Reshaping a minibinder against a TdeIII family endonuclease

The target is an archaeal type II restriction endonuclease of the TdeIII family, possibly just one domain of it.

Target sequence: MKPETRDELKKVLLSFVKGIIEVPYSIEELKKAYPFHSLLFPDEAIKTFKKQRAIVTKMGKKLIPQLAEIIAKDQYGMVHQDYKIAGRLDVAKINAIDRIVNELRMGKRSPDHQKEIQEILSKSSARTREVRVIADLFVGDFKQGPLFLEIKSPLPNLDVCAESKKKMLLFQALFMNKNPQAFLGLYYNPYFPNEYNHSFTKRIMDLKREVLIGEEMWNMLGGKGTYDELLNVVEEVRNTLRQK

Its site includes a hydrophobic patch around Leu40, Phe41 and Pro42, a helical face bearing Glu44, Phe49, Gln52 and Arg53, and a loop-rich region around Leu155 and Tyr188 to Phe200. The binder has 93 residues in three helices.

Starting binder: GRRRRDDEREMMDLIEDVFYMAEGLLFQYADYMDPAEMRELLKFVSDGLREFFEIFDESGGEDMEELIRAMRRFMRRLIRKLRRVRERRERRR

Every structure and outcome here is a computer prediction, with nothing measured at the bench. Each design is compared with the parent, the best binder so far. Mutated residues always belong to the binder, and the residues they contact belong to the target.

The first design makes M71Y and M75Y in helix 3. Both methionines lie against Phe41, and Met75 also reaches Pro42 and Ala45. The modelled interaction gets weaker. No reliable pose emerges, perhaps because two rigid rings crowd this patch.

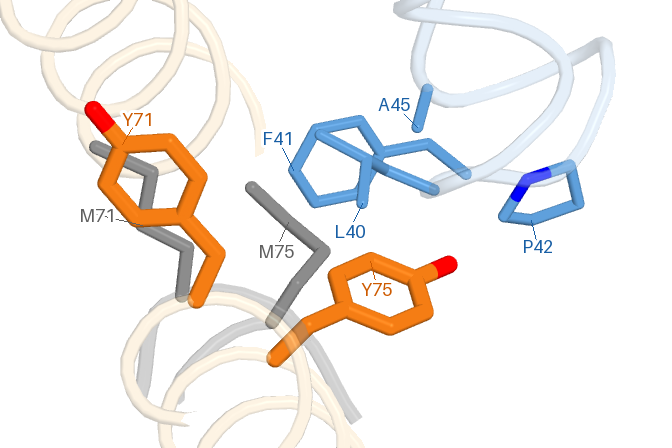
M71Y and M75Y near target Phe41 and Pro42, with old side chains gray, new ones orange and target residues blue. Throughout, dashed lines are the polar contacts of just the one model drawn; the text follows the consensus of the predictions, so the two can differ.

Next come M12I, D31N and L42M. Met12 rests on Phe200, Leu42 rests on Phe192, and Asp31 has no steady partner. The combination is predicted to be damaging. The binder cannot be placed with confidence, so the cause stays open.

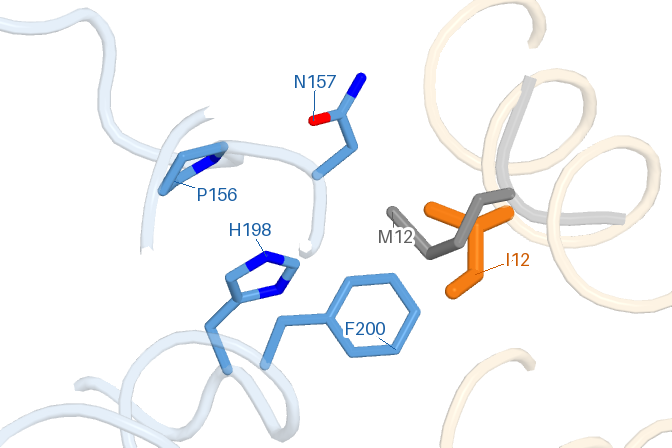
M12I, laid onto the parent's pose, near target His198 and Phe200.

Y20R, K43L and D57K alter a tyrosine lying across Gln52, Arg53 and Val56, a lysine on Pro193 and an aspartate grazing Ser199. The modelled interaction gets much weaker. Again the pose is uncertain. Trading a well-packed ring for a positive charge beside Arg53 is a plausible cause, though it is not isolated.

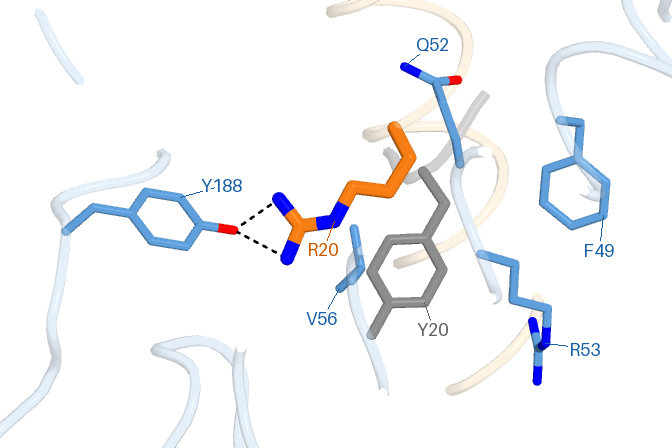
Y20R beside target Gln52, Arg53 and Val56.

E23Q and R72Q remove two charges. Glu23 hydrogen-bonds to Gln52 and Tyr188, while Arg72 bonds to the Leu40 backbone and leans on Leu40 and Phe41. The pair is predicted to be advantageous, and this design becomes the parent. The glutamines keep the bonds to Gln52 and Leu40, suggesting that neither needs a charge. The contacts do not explain the gain.

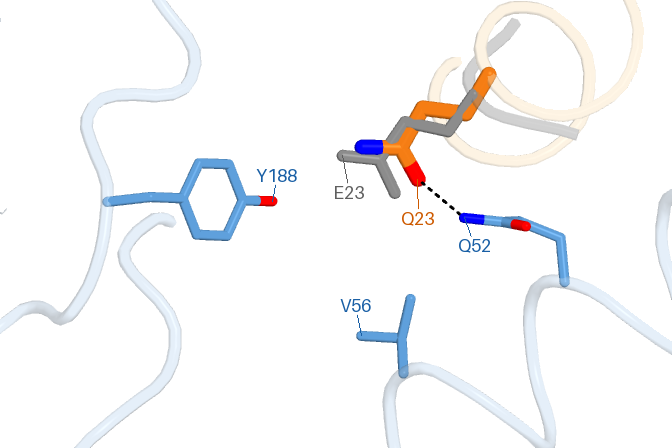
E23Q near target Gln52 and Tyr188.

In helix 2, R39Y and L42M replace side chains resting on Pro193 and Phe192, respectively. The modelled interaction is essentially unchanged, so the parent stays. Both contacts persist, and L42M alone now looks an unlikely cause of the second design's setback.

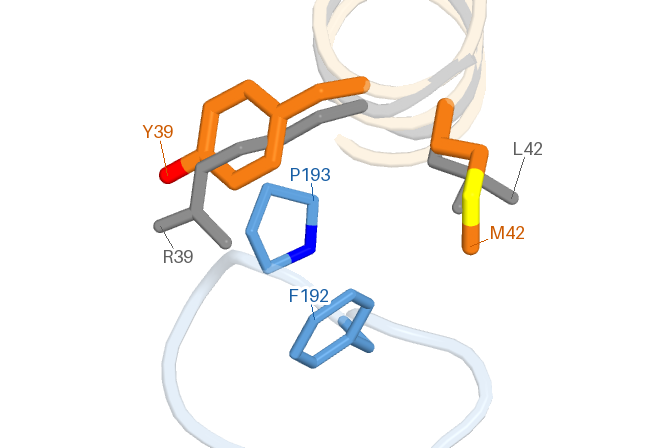
R39Y and L42M beside target Phe192 and Pro193.

F27Y adds a hydroxyl to a ring on Gln52, and L49I reshapes a leucine against Leu155 and Tyr191. These mutations are predicted to be tolerated. Tyr27 loses steady contact and Ile49 only brushes Tyr191, but new packing elsewhere, including binder Arg50 on Tyr191, may compensate.

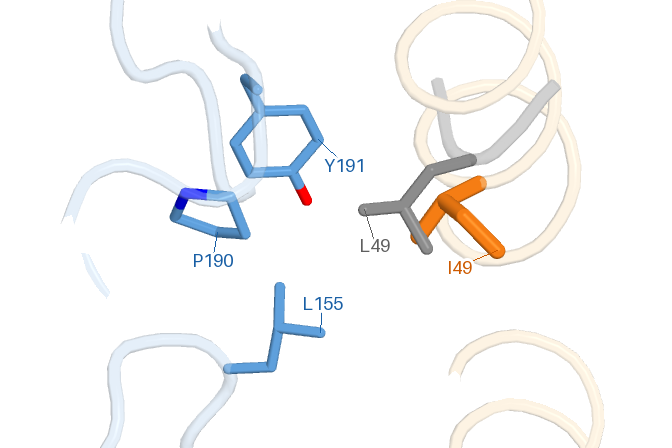
L49I near target Leu155, Pro190 and Tyr191.

L14I and D47T change a leucine that skims Phe41 and an aspartate bonded to Asn194. The modelled interaction holds level. Ile14 has no steady partner and Thr47 loses the hydrogen bond, so neither original contact appears essential.

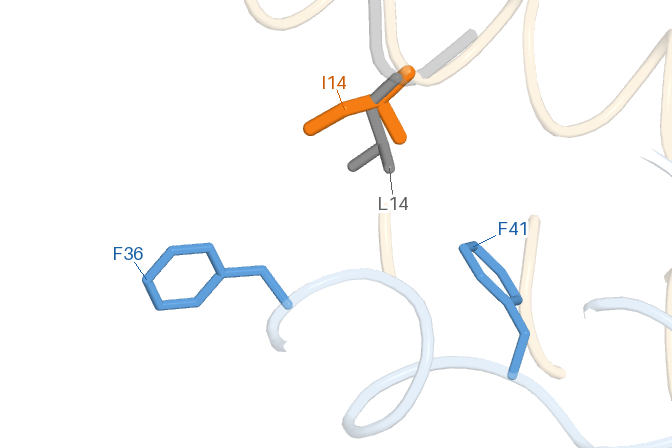
L14I near target Phe36 and Phe41.

E8Q neutralizes a glutamate with no steady contact, while M75I replaces the methionine over Phe41, Pro42 and Ala45. The modelled interaction gets stronger, giving a new parent. Gln8 still has no partner. Ile75 keeps Phe41 and Pro42, and binder Gln72 now meets Phe41. A compact, branched side chain may suit this patch, although either mutation could be responsible.

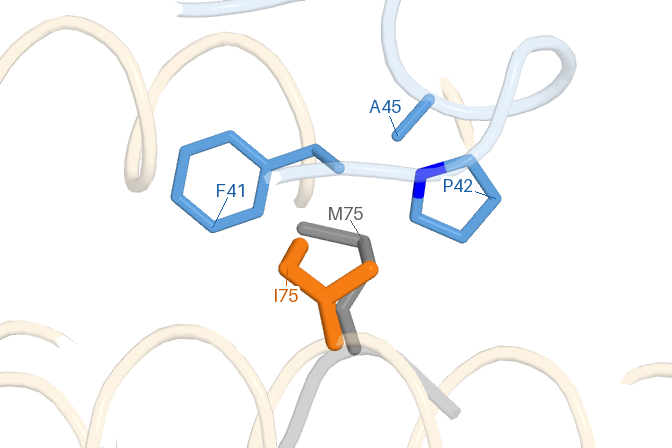
M75I against target Phe41, Pro42 and Ala45.

R5E reverses a charge that barely reaches Asp159, and F19Y extends a ring on Leu155 and Pro190. The prediction is that both are tolerated together. Glu5 finds no steady partner, and Tyr19 adds contact with Tyr188 to no evident benefit.

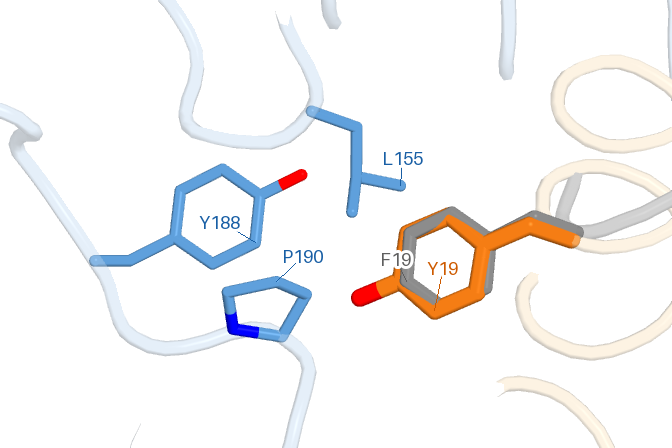
F19Y among target Leu155, Tyr188 and Pro190.

The next design combines D17T, Y20H and L49F. Asp17 bonds to His37 and forms a salt bridge with Arg53. Tyr20 covers Phe49, Gln52, Arg53 and Val56, and Leu49 meets Leu155 and Tyr191. The set is predicted to be severely damaging. Thr17 loses both polar links, His20 meets the same partners with a smaller ring, and the new phenylalanine hardly touches Tyr191. The lost polar links may matter, but three changes share the blame.

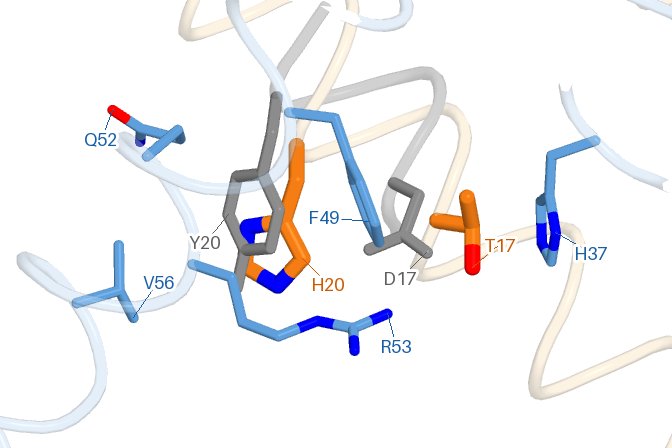
D17T and Y20H near target His37, Phe49 and Arg53.

R9I, F53T and M71A replace an arginine without steady contacts, a phenylalanine on His198 and the methionine on Phe41. The modelled interaction gets stronger, and all three are carried forward. Ile9 packs against Leu158, Thr53 hydrogen-bonds to Tyr191, and Ala71 still reaches Phe41. Binder Gln8 also gains a bond to Arg203. Smaller side chains may let the helices settle better onto the target.

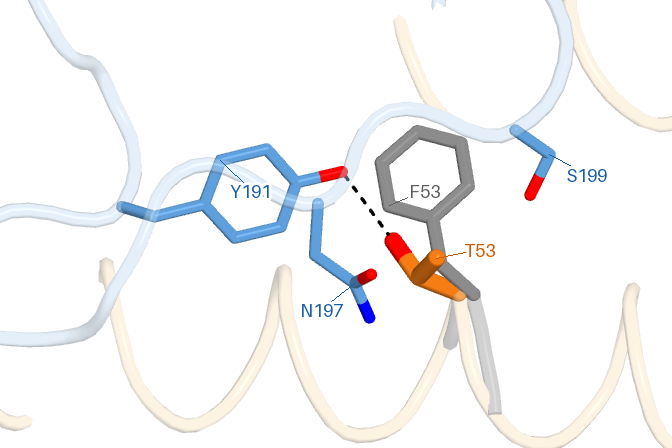
F53T near target Tyr191 and Asn197, with the old binder laid onto the new pose.

M21F, F27V and I75M follow. Met21 sits among His37, Phe41, Ala45 and Phe49, Phe27 lies on Gln52, and Ile75 spans Phe41 and Pro42. Here the modelled interaction gets weaker. Phe21 loses His37, Val27 has no steady contact, and Met75 loses Pro42. A rigid ring may fit the hollow less well than methionine, though undoing M75I could also contribute.

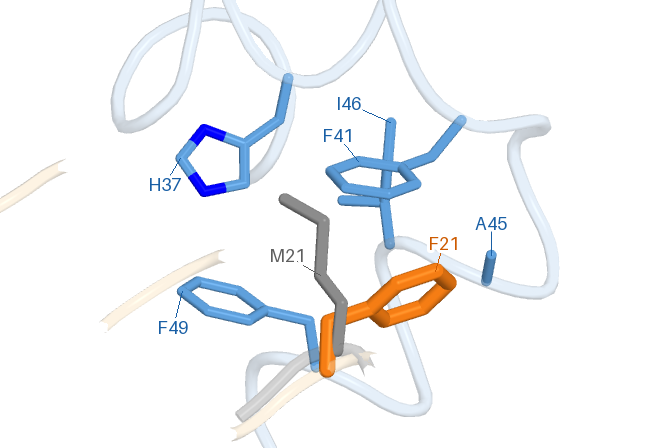
M21F among target His37, Phe41, Ala45 and Phe49.

E16R, F19Y and R50L alter a glutamate on Leu155, the ring on Leu155, Tyr188 and Pro190, and an arginine bonded to Asn194. This trio is predicted to be advantageous and passes into the parent. Arg16 keeps Leu155 despite nearing the like-charged Arg53, and Tyr19 keeps the same partners. Leu50 spreads over Tyr191, Asn194 and Asn197. Since F19Y brought no gain earlier, this broader packing is a reasonable explanation.

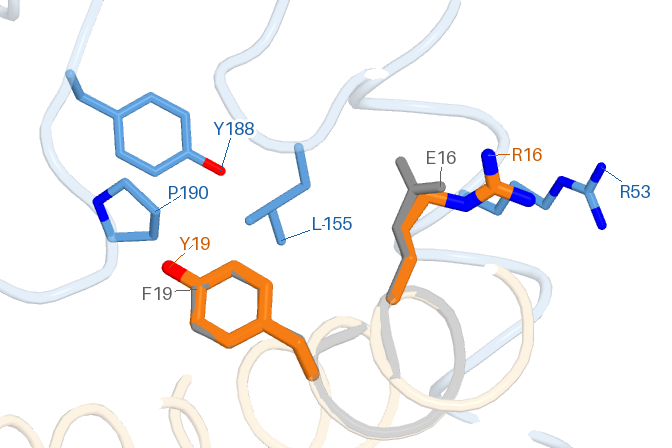
E16R and F19Y near target Arg53, Leu155 and Tyr188.

R5E returns with L42T and S46G. Arg5 now sits near the like-charged Arg105, Leu42 has no steady contact, and Ser46 touches Tyr191 and bonds to the Phe192 backbone. The modelled interaction gets stronger, and this becomes the parent. Glu5 forms a salt bridge with Arg105 and touches Leu158, though it also nears Asp159. Thr42 and Gly46 only graze the loop around Phe192, while binder Thr53 gains packing on Tyr191. R5E showed no benefit before, so any help from it probably depends on the surrounding mutations.

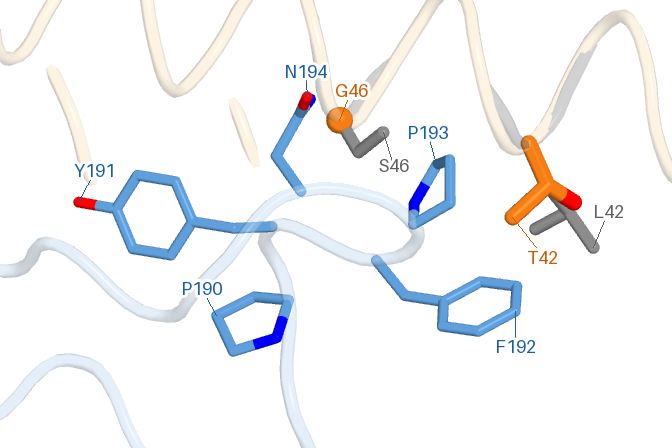
L42T and S46G beside the target loop from Pro190 to Asn194.

M12Q, K43N and D57G change a methionine on His198 and Phe200, a lysine on Pro193 and an aspartate bonded to Ser199. They are predicted to be damaging as a group. Asn43 keeps Pro193, but Gln12 loses His198 and Gly57 loses its bond. Glycine may also loosen the helix.

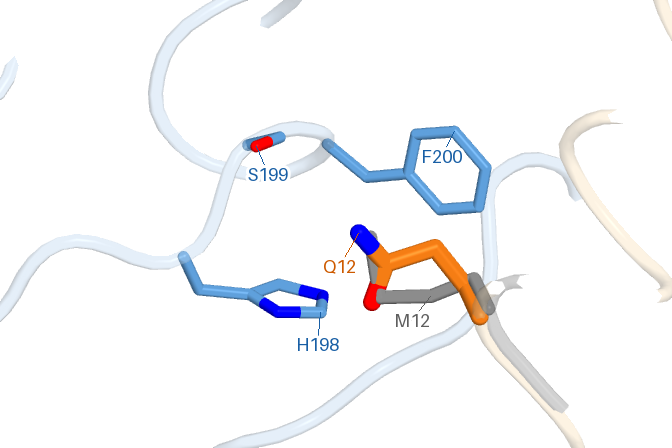
M12Q near target His198, Ser199 and Phe200.

G1S, I68A and I79L affect the free N-terminus and isoleucines on Leu40 and Pro42. The modelled interaction barely moves. Ser1 stays free, Ala68 still meets Leu40, and Leu79 touches Glu44 as well as Pro42, so the patch's edges seem permissive.

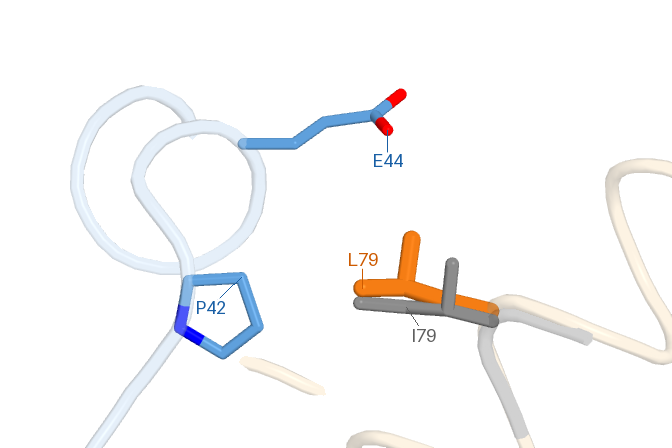
I79L beside target Pro42 and Glu44.

M12Q and I79L reappear with E54N. Met12 lies on His198 and Phe200, Ile79 lies on Pro42, and Glu54 has no steady partner. This combination is predicted to be tolerated. Gln12 keeps Phe200 and bonds to Ser199, Leu79 keeps Pro42, and Asn54 brushes Asn197. Binder Asp57 gains a salt bridge with Lys202. The earlier loss with M12Q therefore more likely involved D57G or K43N.

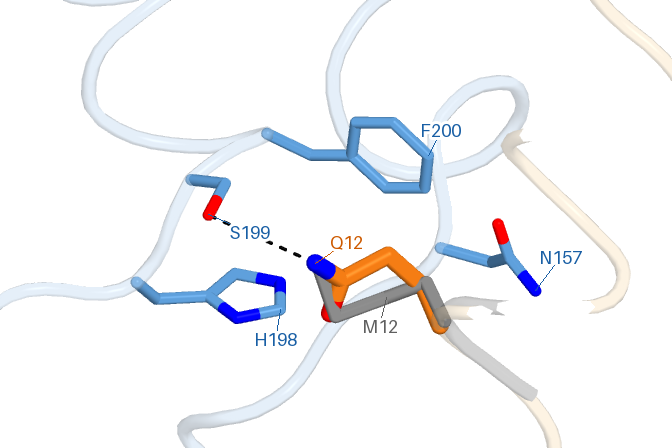
M12Q near target Asn157, Ser199 and Phe200.

L50A, I75V and I79M replace the leucine over Tyr191, Asn194 and Asn197 and the two isoleucines at Pro42. The modelled interaction stays about the same. Ala50 keeps only glancing contacts, Val75 holds Phe41 and Pro42, and Met79 adds Glu44. Leu50's packing thus looks dispensable here. Perhaps removing arginine mattered more, or new contacts elsewhere compensate.

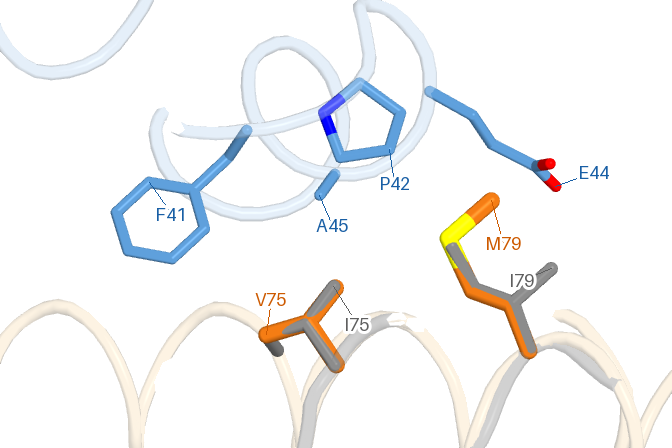
I75V and I79M near target Phe41, Pro42 and Glu44.

The best design overall is the parent formed by adding R5E, L42T and S46G. Its interface is confidently modelled, and its predicted interaction is far stronger than that of the starting binder.

Final binder: GRRREDDQIEMMDLIRDVYYMAQGLLFQYADYMDPAEMRELTKFVGDGLLEFTEIFDESGGEDMEELIRAAQRFIRRLIRKLRRVRERRERRR

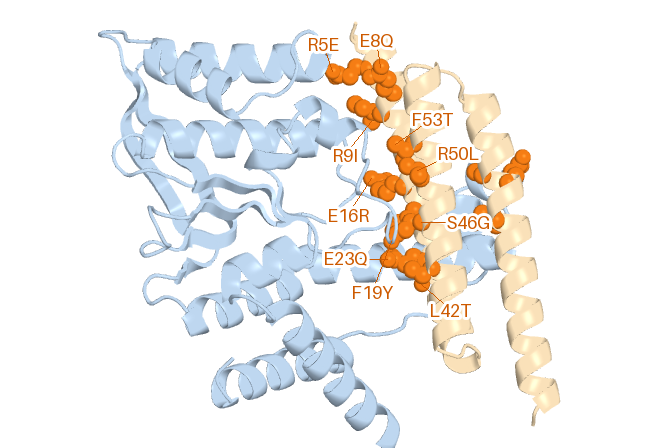
The final complex, with the target pale blue, the binder pale orange and side chains that differ from the start as orange spheres.

The predictions favor a binder whose first helix carries much of the interface, though grouped mutations leave individual credit uncertain. That helix has Asp17 bonded to target His37, Tyr20 across target Gln52 and Arg53, flexible Met21 beside target Phe41, and an aromatic ring at 19 on target Leu155 and Pro190. Near its start, an acid at 5 meets target Arg105 and a hydrophobic residue at 9 meets Leu158. Neutral glutamines serve at binder positions 23 and 72.

Against the target's Phe41 and Pro42, the predictions favor compact nonpolar side chains: alanine at 71 and isoleucine or valine at 75. Along its Tyr191 loop, they favor small residues at 42, 46 and 53, leucine or alanine at 50, and an aspartate at 57 for target Ser199. They argue against paired tyrosines at 71 and 75, and against combinations that replace binder Asp17, Tyr20, Met21 or Asp57.